Editing a minibinder against pyrrolidone-carboxylate peptidase

The target is pyrrolidone-carboxylate peptidase from Pseudomonas fluorescens: MRIVLLTGFEPFDQDPVNPSWEAVRQLEGVQLADDVQIIARRLPCAFATAGARLAQLIDELHPEMVIATGLGPGRSDISIERVAINVNDARIPDNLGEQPIDTAVAPDGPAAYFTTLPIKAMVRAVRGAGIAASVSQTAGTFVCNQVFYLLQHALAATAVRSGFIHVPYLPEQVTGSQRPSMALETMVAGLHAAVLAAWQTPVDAKEAGGQVS

The starting binder has 78 residues: MSESEREYERRRREVLREYKELLERVRRLRRETTDPEEREEYAMYEVIIELNIEDFEEGLVTVEVMEQDLAFLRAQIR

Modelled complex:
Amino acid sequence: MRIVLLTGFEPFDQDPVNPSWEAVRQLEGVQLADDVQIIARRLPCAFATAGARLAQLIDELHPEMVIATGLGPGRSDISIERVAINVNDARIPDNLGEQPIDTAVAPDGPAAYFTTLPIKAMVRAVRGAGIAASVSQTAGTFVCNQVFYLLQHALAATAVRSGFIHVPYLPEQVTGSQRPSMALETMVAGLHAAVLAAWQTPVDAKEAGGQVS
Amino acid sequence: MSESEREYERRRREVLREYKELLERVRRLRRETTDPEEREEYAMYEVIIELNIEDFEEGLVTVEVMEQDLAFLRAQIR
């Protein structure tokens, strides 16, 4: 059995739920092919522990692909991230009270890591299912970006493809405001379409907008 | 073209113009700095901005995401 690992985050910042976990846990055990299964796991929303938990999961499960997910406040679509930057700069504390200010995620690491997922194909697949999606170049500088950076860092010398997806709030989390949201069932369907497209697309699928020369 | 289509296209042109201005600014900062760590950081933002413009022109990024990303990028670049 080959494994695609999906992660979501525990609740954070007074919210009773995190939409990334609520969506990802509904994909537990879904088969992408006869011998390919999604395994869903939850990460702590904490700078000190999220990366270590992710590394433990990768070592325990030996996944063929890893996609981490998190809540992106203010996002109105399934946002598929292109790049993680080597910066922690938190505007509020995490769940353990840590608030790093303008520090490196990995002091000796490169300035950035790019996704190794076929993000153009993924966006098109989600949109093809009638669900809003886009590419994003800014995963932020909070726990989500750190997890994305550390994921790519851990897998950089391997053939395991990996990346990060931000999801919006659930509608009940933004009741009485004009903040964007997405229904849970829509979010689950969008993530499923994205993950399936990622699995089915060869690493070097090229589309318009590549280098000319 | 409806009113909402005209408003979207106006926002699209405006955000693209602002990204191109930011790209020129980061290219200038990269050329002018004598600090190797600053040069690497500016080089990273140059690539990020170029990819954002390219993906936007391909329709992979929405105007709303471009606007949000612009605010973030401006905060990161002095």
């Amino acid at each position: 059995m080959r494994i695609v690992l999906l992660t979501g985050f525990e609740p954070f910042d007074q919210d009773p739920v995190n939409p990334s976990w609520e969506a990802v846990r509904q994909l537990e055990g879904v088969q992408l092919a006869d011998d390919v299964q999604i395994i869903a796991r939850r990460l702590p929303c904490a700078f000190a522990t999220a990366g270590a938990r992710l590394a433990q999961l990768i070592d325990e499960l030996h996944p063929e692909m890893v996609i981490a997910t998190g809540l992106g406040p203010g996002r109105s679509d399934i946002s598929i991230e292109r790049v993680a930057i080597n910066v922690n700069d938190a505007r509020i504390p995490d769940n353990l009270g840590e608030q790093p200010i303008d520090t490196a995620v990995a002091p000796d690491g490169p300035a950035a890591y790019f996704t190794t997922l076929p993000i153009k194909a993924m966006v098109r697949a989600v949109r093809g299912a009638g669900i809003a999606a886009s590419v994003s170049q800014t995963a932020g500088t909070f726990v989500c970006n750190q997890v994305f950076y550390l994921l790519q860092h851990a897998l950089a010398a391997t053939a395991v493809r990996s990346g990060f997806i931000h999801v919006p709030y659930l509608p009940e989390q933004v009741t009485g405001s004009q903040r964007p949201s997405m229904a849970l069932e829509t979010m689950v369907a969008g993530l499923h379409a994205a993950v399936l497209a990622a699995w089915q697309t060869p690493v070097d699928a090229k589309e318009a907008g590549g280098q000319v020369s | 073209m409806s009113e909402s289509e005209r408003e979207y296209e106006r926002r699209r042109r405006e955000v693209l113009r602002e990204y191109k201005e930011l790209l020129e600014r980061v290219r200038r900062l990269r050329r002018e700095t004598t600090d190797p760590e600053e040069r690497e950081e500016y080089a990273m933002y140059e690539v990020i901005i170029e990819l954002n413009i390219e993906d936007f022109e391909e329709g992979l990024v929405t105007v709303e995401v471009m606007e949000q990303d612009l605010a973030f990028l401006r905060a990161q670049i002095r």

The target site combines a nonpolar patch (Val83, Ile85, Ala111, Ala112, Phe114), basic residues (Arg82, Lys120, Arg127), and a strand and loop carrying Val135, Gln137 and Thr138. The binder meets it with its second and third helices and the loop between them. All structures and effects on binding here are computed predictions, with no laboratory measurement behind them.

Each candidate edits the baseline, the best binder so far, and only improvements carry forward.

Problem: What happens on changing leucine 51 to tyrosine, in the second helix?

Solution: Predicted binding is stronger, and Tyr51 enters the baseline. It keeps leucine's contacts with target Arg82 and Phe114 and also reaches Gln137, plausibly because a ring offers a broader surface. Binder Glu40 gains a hydrogen bond to the backbone of target Ala111.

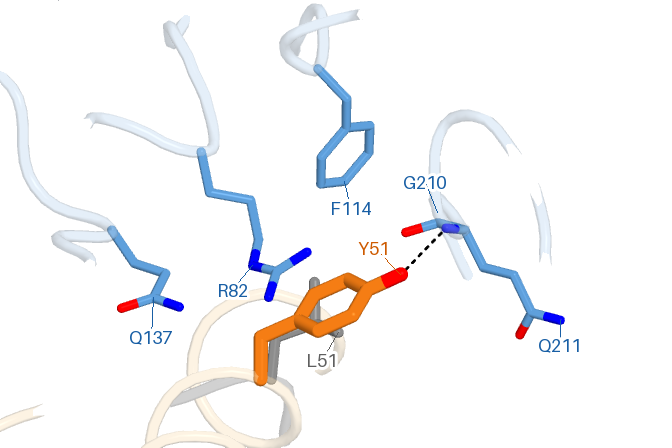
Leucine 51 (gray) to tyrosine (orange), with target residues including Arg82, Phe114 and Gln137 in blue. The close-ups each come from a single predicted structure, whose polar contacts are dashed; the description keeps to bonds found in a majority of the models.

Problem: What about glutamate 40 to valine with asparagine 52 to histidine, in the same helix?

Solution: The pair is expected to reduce affinity sharply. The original residues touch target Ala111 and Gln137, respectively. This candidate cannot be placed reliably, so its contacts offer no explanation.

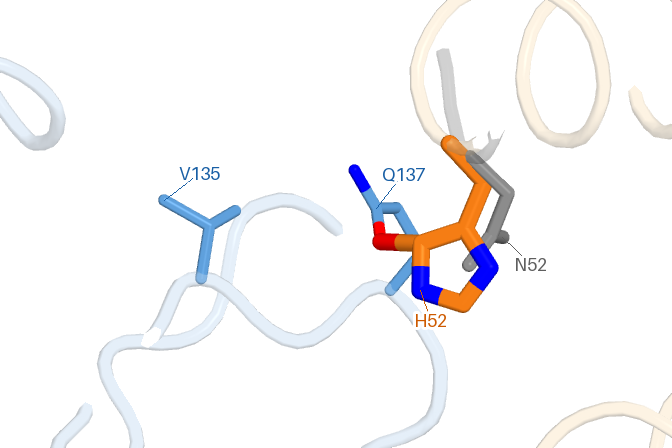
Asparagine 52 to histidine, with target Val135 and Gln137.

Problem: Does changing valine 47 to arginine, also in the second helix, matter?

Solution: The edit is predicted to be neutral and is dropped. Either residue rests on target Phe114, arginine presumably using its hydrocarbon stem. New contacts elsewhere, including a salt bridge from binder Arg78 to target Asp102, bring no clear advantage.

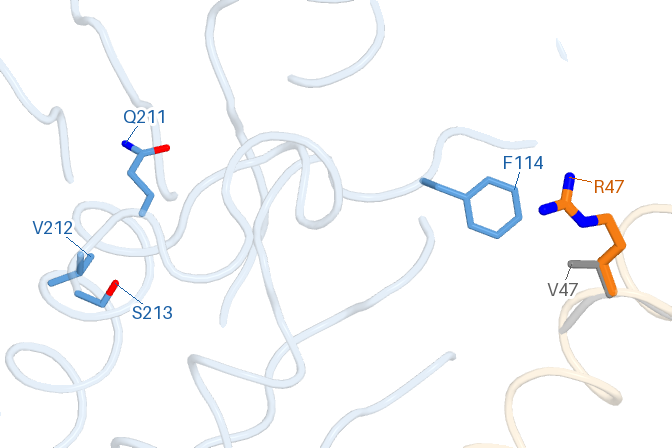
Valine 47 to arginine, with target Phe114 and Val212.

Problem: How does tyrosine 51 to phenylalanine fare with asparagine 52 to methionine?

Solution: Predicted binding is about the same. Phe51 retains target Arg82 and Phe114 but loses Gln137, which Met52 touches as asparagine does. The ring may matter more than its hydroxyl.

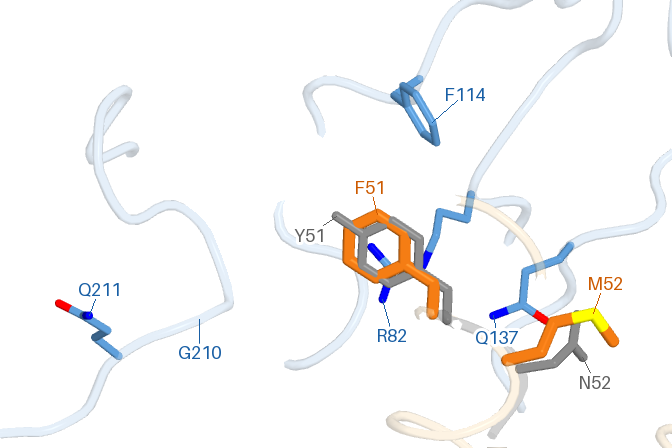
Tyrosine 51 to phenylalanine and asparagine 52 to methionine, with target Arg82, Phe114 and Gln137.

Problem: What follows from glutamate 40 to isoleucine and aspartate 55 to tyrosine, both in the second helix?

Solution: Predicted binding is far weaker, with no dependable pose. In the baseline, Asp55 forms a salt bridge with target Arg82 and a hydrogen bond with Gln137. Losing that charge may hurt, but Glu40, which meets target Ala111, changes too.

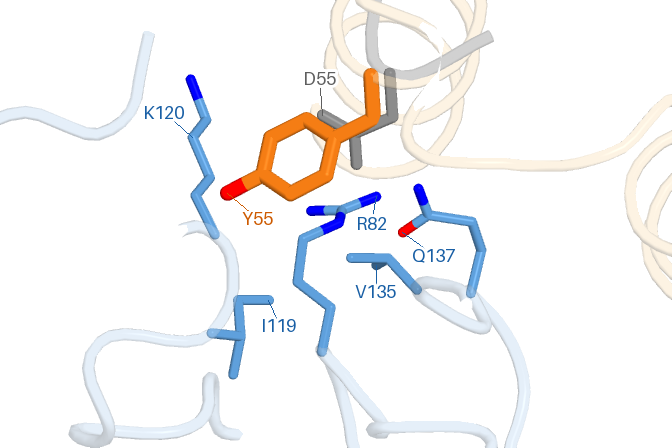
Aspartate 55 to tyrosine, with target Arg82, Lys120 and Gln137.

Problem: What if we change aspartate 55 to leucine and, in the third helix, aspartate 69 to serine?

Solution: This is predicted to be strongly deleterious, and the binder's placement is uncertain. Leucine cannot form a salt bridge with target Arg82, and serine may be too short to keep Asp69's hydrogen bond to target Thr138. Either could be responsible.

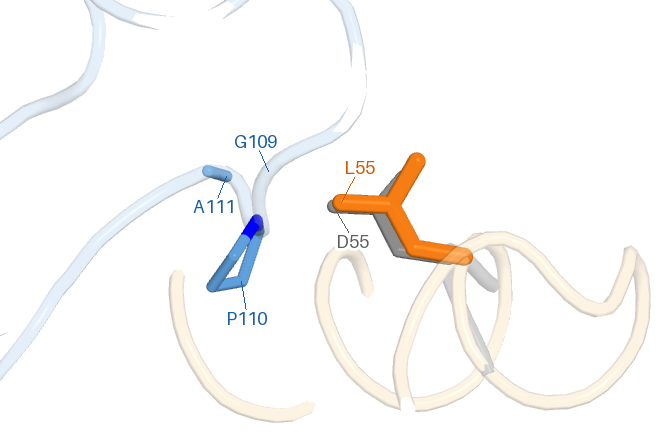
Aspartate 55 to leucine, with the old binder overlaid on the new pose beside target Gly109, Pro110 and Ala111.

Problem: What do valine 65 to glutamine and glutamine 68 to isoleucine do in the third helix?

Solution: Together they are expected to enhance affinity, and both join the baseline. Valine only grazes the target, whereas the longer, polar Gln65 lies against target Ser136 and hydrogen-bonds to it. Ile68 gives up a hydrogen bond to the backbone of target Gly74 and makes little contact. The new bond may outweigh the old, though neither edit is tested alone.

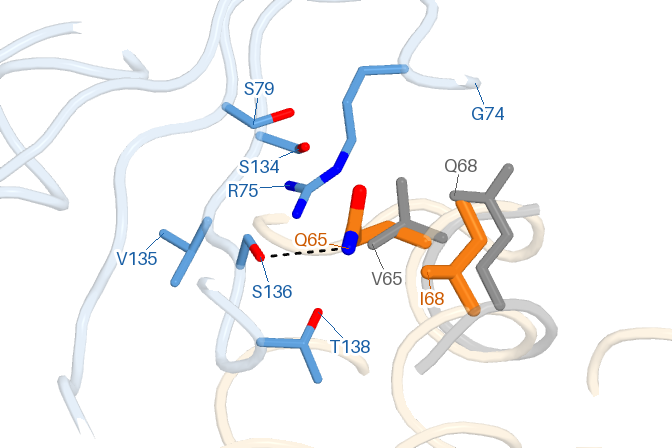
Valine 65 to glutamine and glutamine 68 to isoleucine, with target Gly74, Ser136 and Thr138.

Problem: How about isoleucine 48 to valine with asparagine 52 to methionine, in the second helix?

Solution: Predicted binding is weaker. Val48 still meets target Val83 and Gln137, but Met52 lacks the hydrogen bond that Asn52 makes to Gln137 in this baseline. Binder Gln65 also leaves target Ser136, so lost polar contacts are a plausible cause.

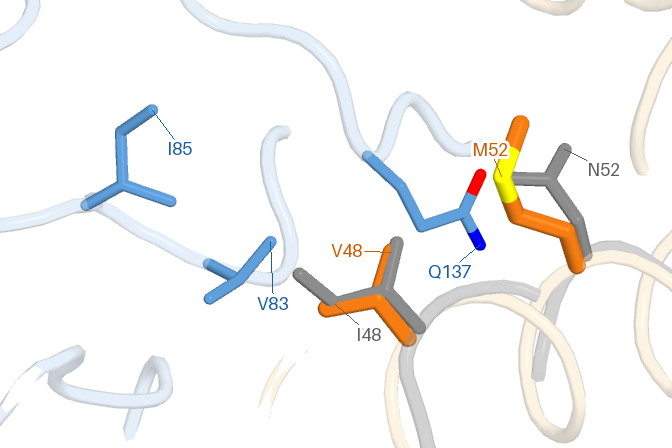
Isoleucine 48 to valine and asparagine 52 to methionine, with target Val83, Ile85 and Gln137.

Problem: What comes of tyrosine 51 to glutamate plus, in the third helix, phenylalanine 72 to asparagine?

Solution: The edits are expected to reduce affinity greatly. Glu51 gains salt bridges with target Arg82 and Lys206 but loses Phe114. Asn72 hydrogen-bonds to target Thr138 but abandons Ile85, Gly140 and Thr141. The new polar bonds apparently cannot repay the lost aromatic packing.

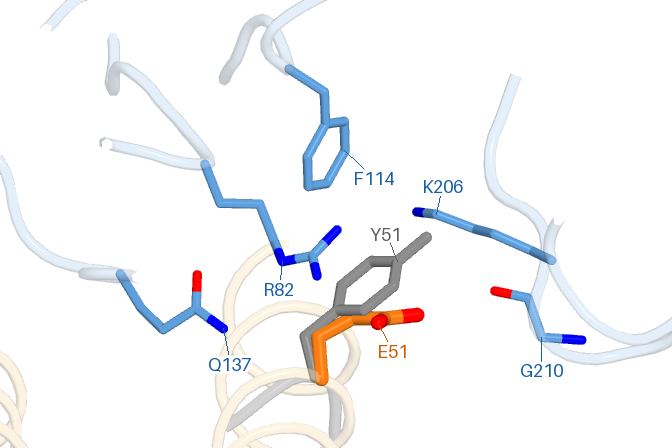
Tyrosine 51 to glutamate, with target Arg82, Phe114 and Lys206.

Problem: What is the effect of isoleucine 48 to asparagine with glycine 59 to tryptophan, in the connecting loop?

Solution: Predicted binding is much weaker. Asn48 loses target Val83 while gaining a hydrogen bond to the Gln137 backbone. Trp59 keeps glycine's backbone hydrogen bond to target Arg127. Lost nonpolar contact or strain in the loop could be to blame.

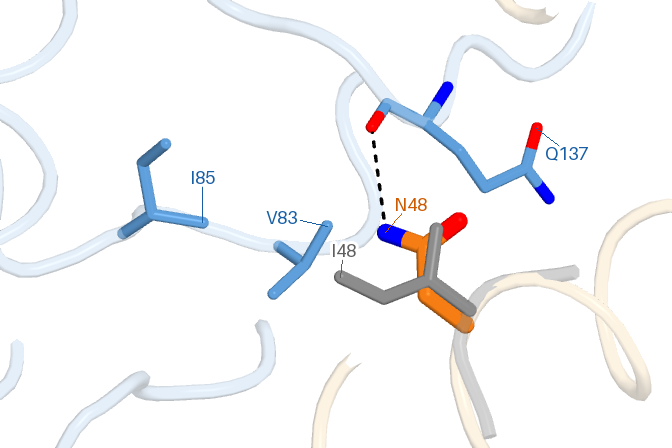
Isoleucine 48 to asparagine, with target Val83, Ile85 and Gln137.

Problem: What about tyrosine 51 to alanine with glutamate 54 to tryptophan, a helical turn away?

Solution: The combination is predicted to be highly deleterious. Ala51 loses target Phe114 and scarcely reaches Arg82, while Trp54, like the glutamate, only brushes target Lys120. The added ring seems not to replace the missing one.

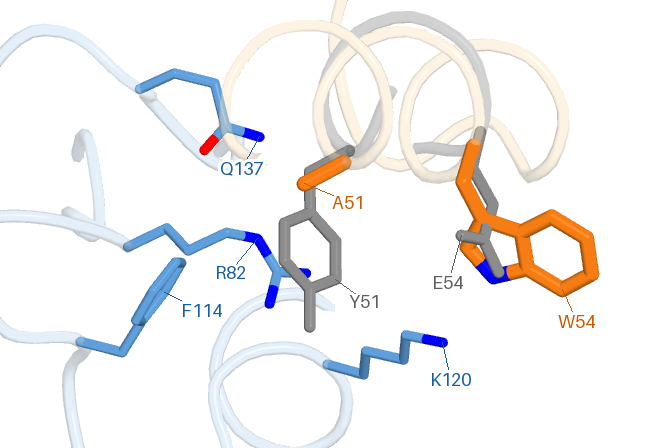
Tyrosine 51 to alanine and glutamate 54 to tryptophan, with target Arg82, Phe114 and Lys120.

Problem: How does aspartate 35 to serine, in a loop, fare with tyrosine 51 to phenylalanine?

Solution: The pair is predicted to be neutral. Neither residue at position 35 holds a steady target contact, and Phe51 keeps target Arg82 and Phe114 while adding Gly210. Again, an aromatic ring appears sufficient.

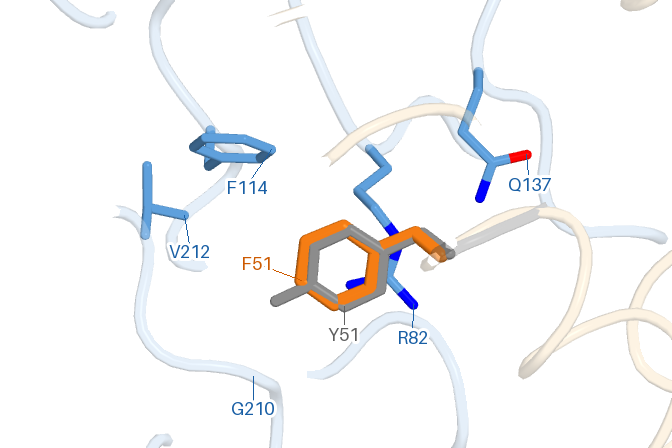
Tyrosine 51 to phenylalanine, with target Arg82, Phe114 and Gly210.

Problem: What does valine 47 to arginine do on the present baseline?

Solution: Here it is expected to reduce affinity. Unlike valine, Arg47 hardly reaches target Phe114, and binder Ile48 loses target Gln137. The looser packing may explain why an edit that is neutral on the earlier baseline now carries a cost.

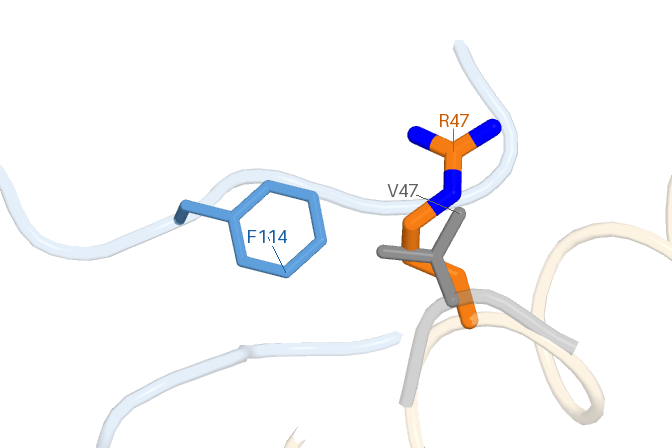
Valine 47 to arginine, with target Phe114.

Problem: What does asparagine 52 to methionine do alone?

Solution: Predicted binding is weaker. Methionine touches target Gln137 without asparagine's hydrogen bond, and binder Gln65 loses its bond to target Ser136. These bonds are not seen in the earlier baseline, perhaps explaining why methionine is tolerated there alongside Phe51.

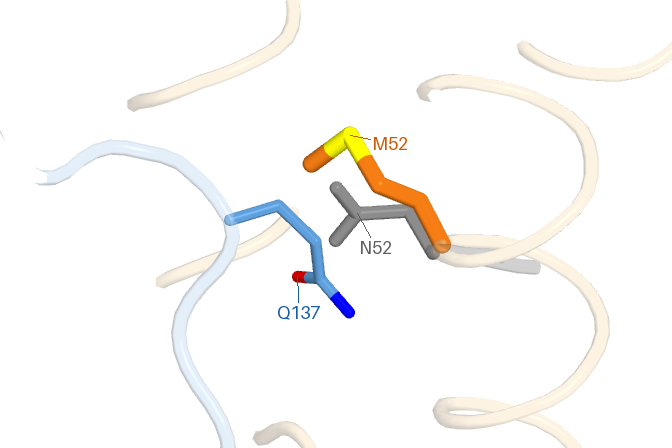
Asparagine 52 to methionine, with target Gln137.

Problem: What happens with aspartate 55 to histidine and glutamine 65 to aspartate?

Solution: This is predicted to be severely deleterious, and no trustworthy pose emerges. The edits replace the partners of target Arg82, Gln137 and Ser136. Every candidate lacking Asp55 fares this way, suggesting that it anchors the binder, although each carries another edit.

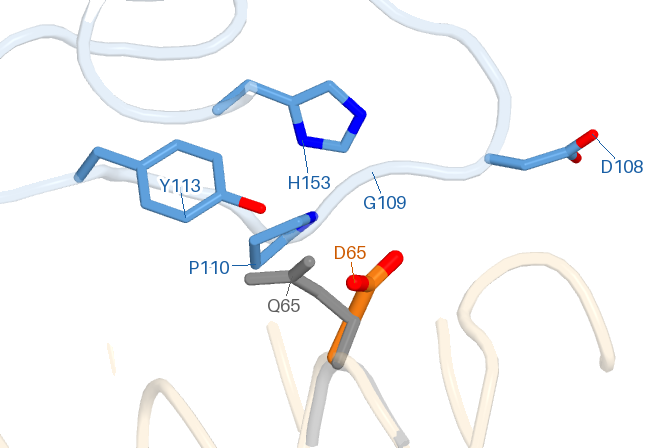
Glutamine 65 to aspartate, with the old binder overlaid on the new pose beside target Asp108, Tyr113 and His153.

Problem: What if valine 47 to arginine accompanies leucine 73 to tyrosine, in the third helix?

Solution: The pair is predicted to be beneficial, and both edits enter the baseline. Leu73 has no lasting target contact, whereas Tyr73 lies against target Gln137 and hydrogen-bonds to its backbone. The pose shifts, bringing binder Met44 and Ile48 onto target Phe114, which Arg47 touches in valine's place. Since arginine alone is deleterious on the same baseline, the gain points to tyrosine, probably through its reach and hydroxyl.

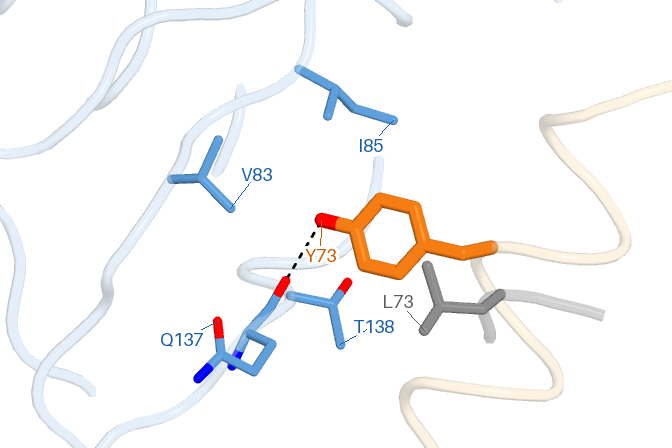
Leucine 73 to tyrosine, with target Val83, Ile85, Gln137 and Thr138.

Problem: How do glutamate 54 to alanine and aspartate 69 to asparagine fare?

Solution: Predicted binding is essentially unchanged, so the baseline stands. Ala54 loses the salt bridge that Glu54 now makes with target Lys120, while Asn69 adds a hydrogen bond to aspartate's contact with target Gln137. The effects may cancel, or both may be small.

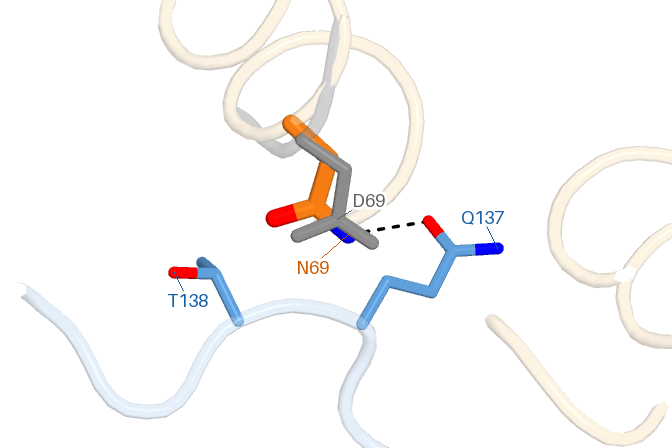
Aspartate 69 to asparagine, with target Gln137 and Thr138.

The best design carries Arg47, Tyr51, Gln65, Ile68 and Tyr73, and its predicted binding is far stronger than the starting binder's, with a confidently modelled interface: MSESEREYERRRREVLREYKELLERVRRLRRETTDPEEREEYAMYERIIEYNIEDFEEGLVTVEQMEIDLAFYRAQIR

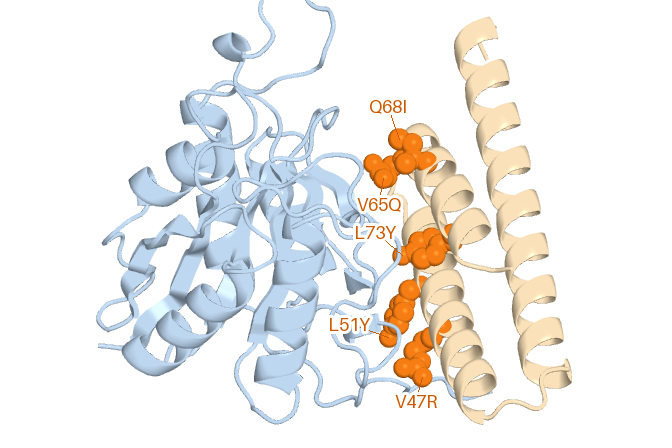
The final complex, with the target pale blue, the binder pale orange and side chains that differ from the start as orange spheres.

What, then, does this target want? The predictions favor an aromatic ring at binder position 51 against target Arg82 and Phe114, with nonpolar Met44, Ile48 and Phe72 covering the target's nonpolar patch. They favor Asp55 opposite target Arg82, and Asn52 and Tyr73 around target Gln137. The best design also pairs Glu54 and Glu58 with target Lys120, though Glu54 appears replaceable, and its loop residues Gly59 and Leu60 make backbone hydrogen bonds to target Arg127 and Val135.

Other preferences depend on context. Binder Gln65 and Ile68 help as a pair when introduced, yet neither is a steady contact in the final pose, and Arg47 is part of a gain only alongside Tyr73. The predictions argue against methionine at position 52 and, on the evidence of paired edits, against removing Asp55, shrinking Tyr51 to alanine, or trading the packing at positions 48, 51 and 72 for polar bonds.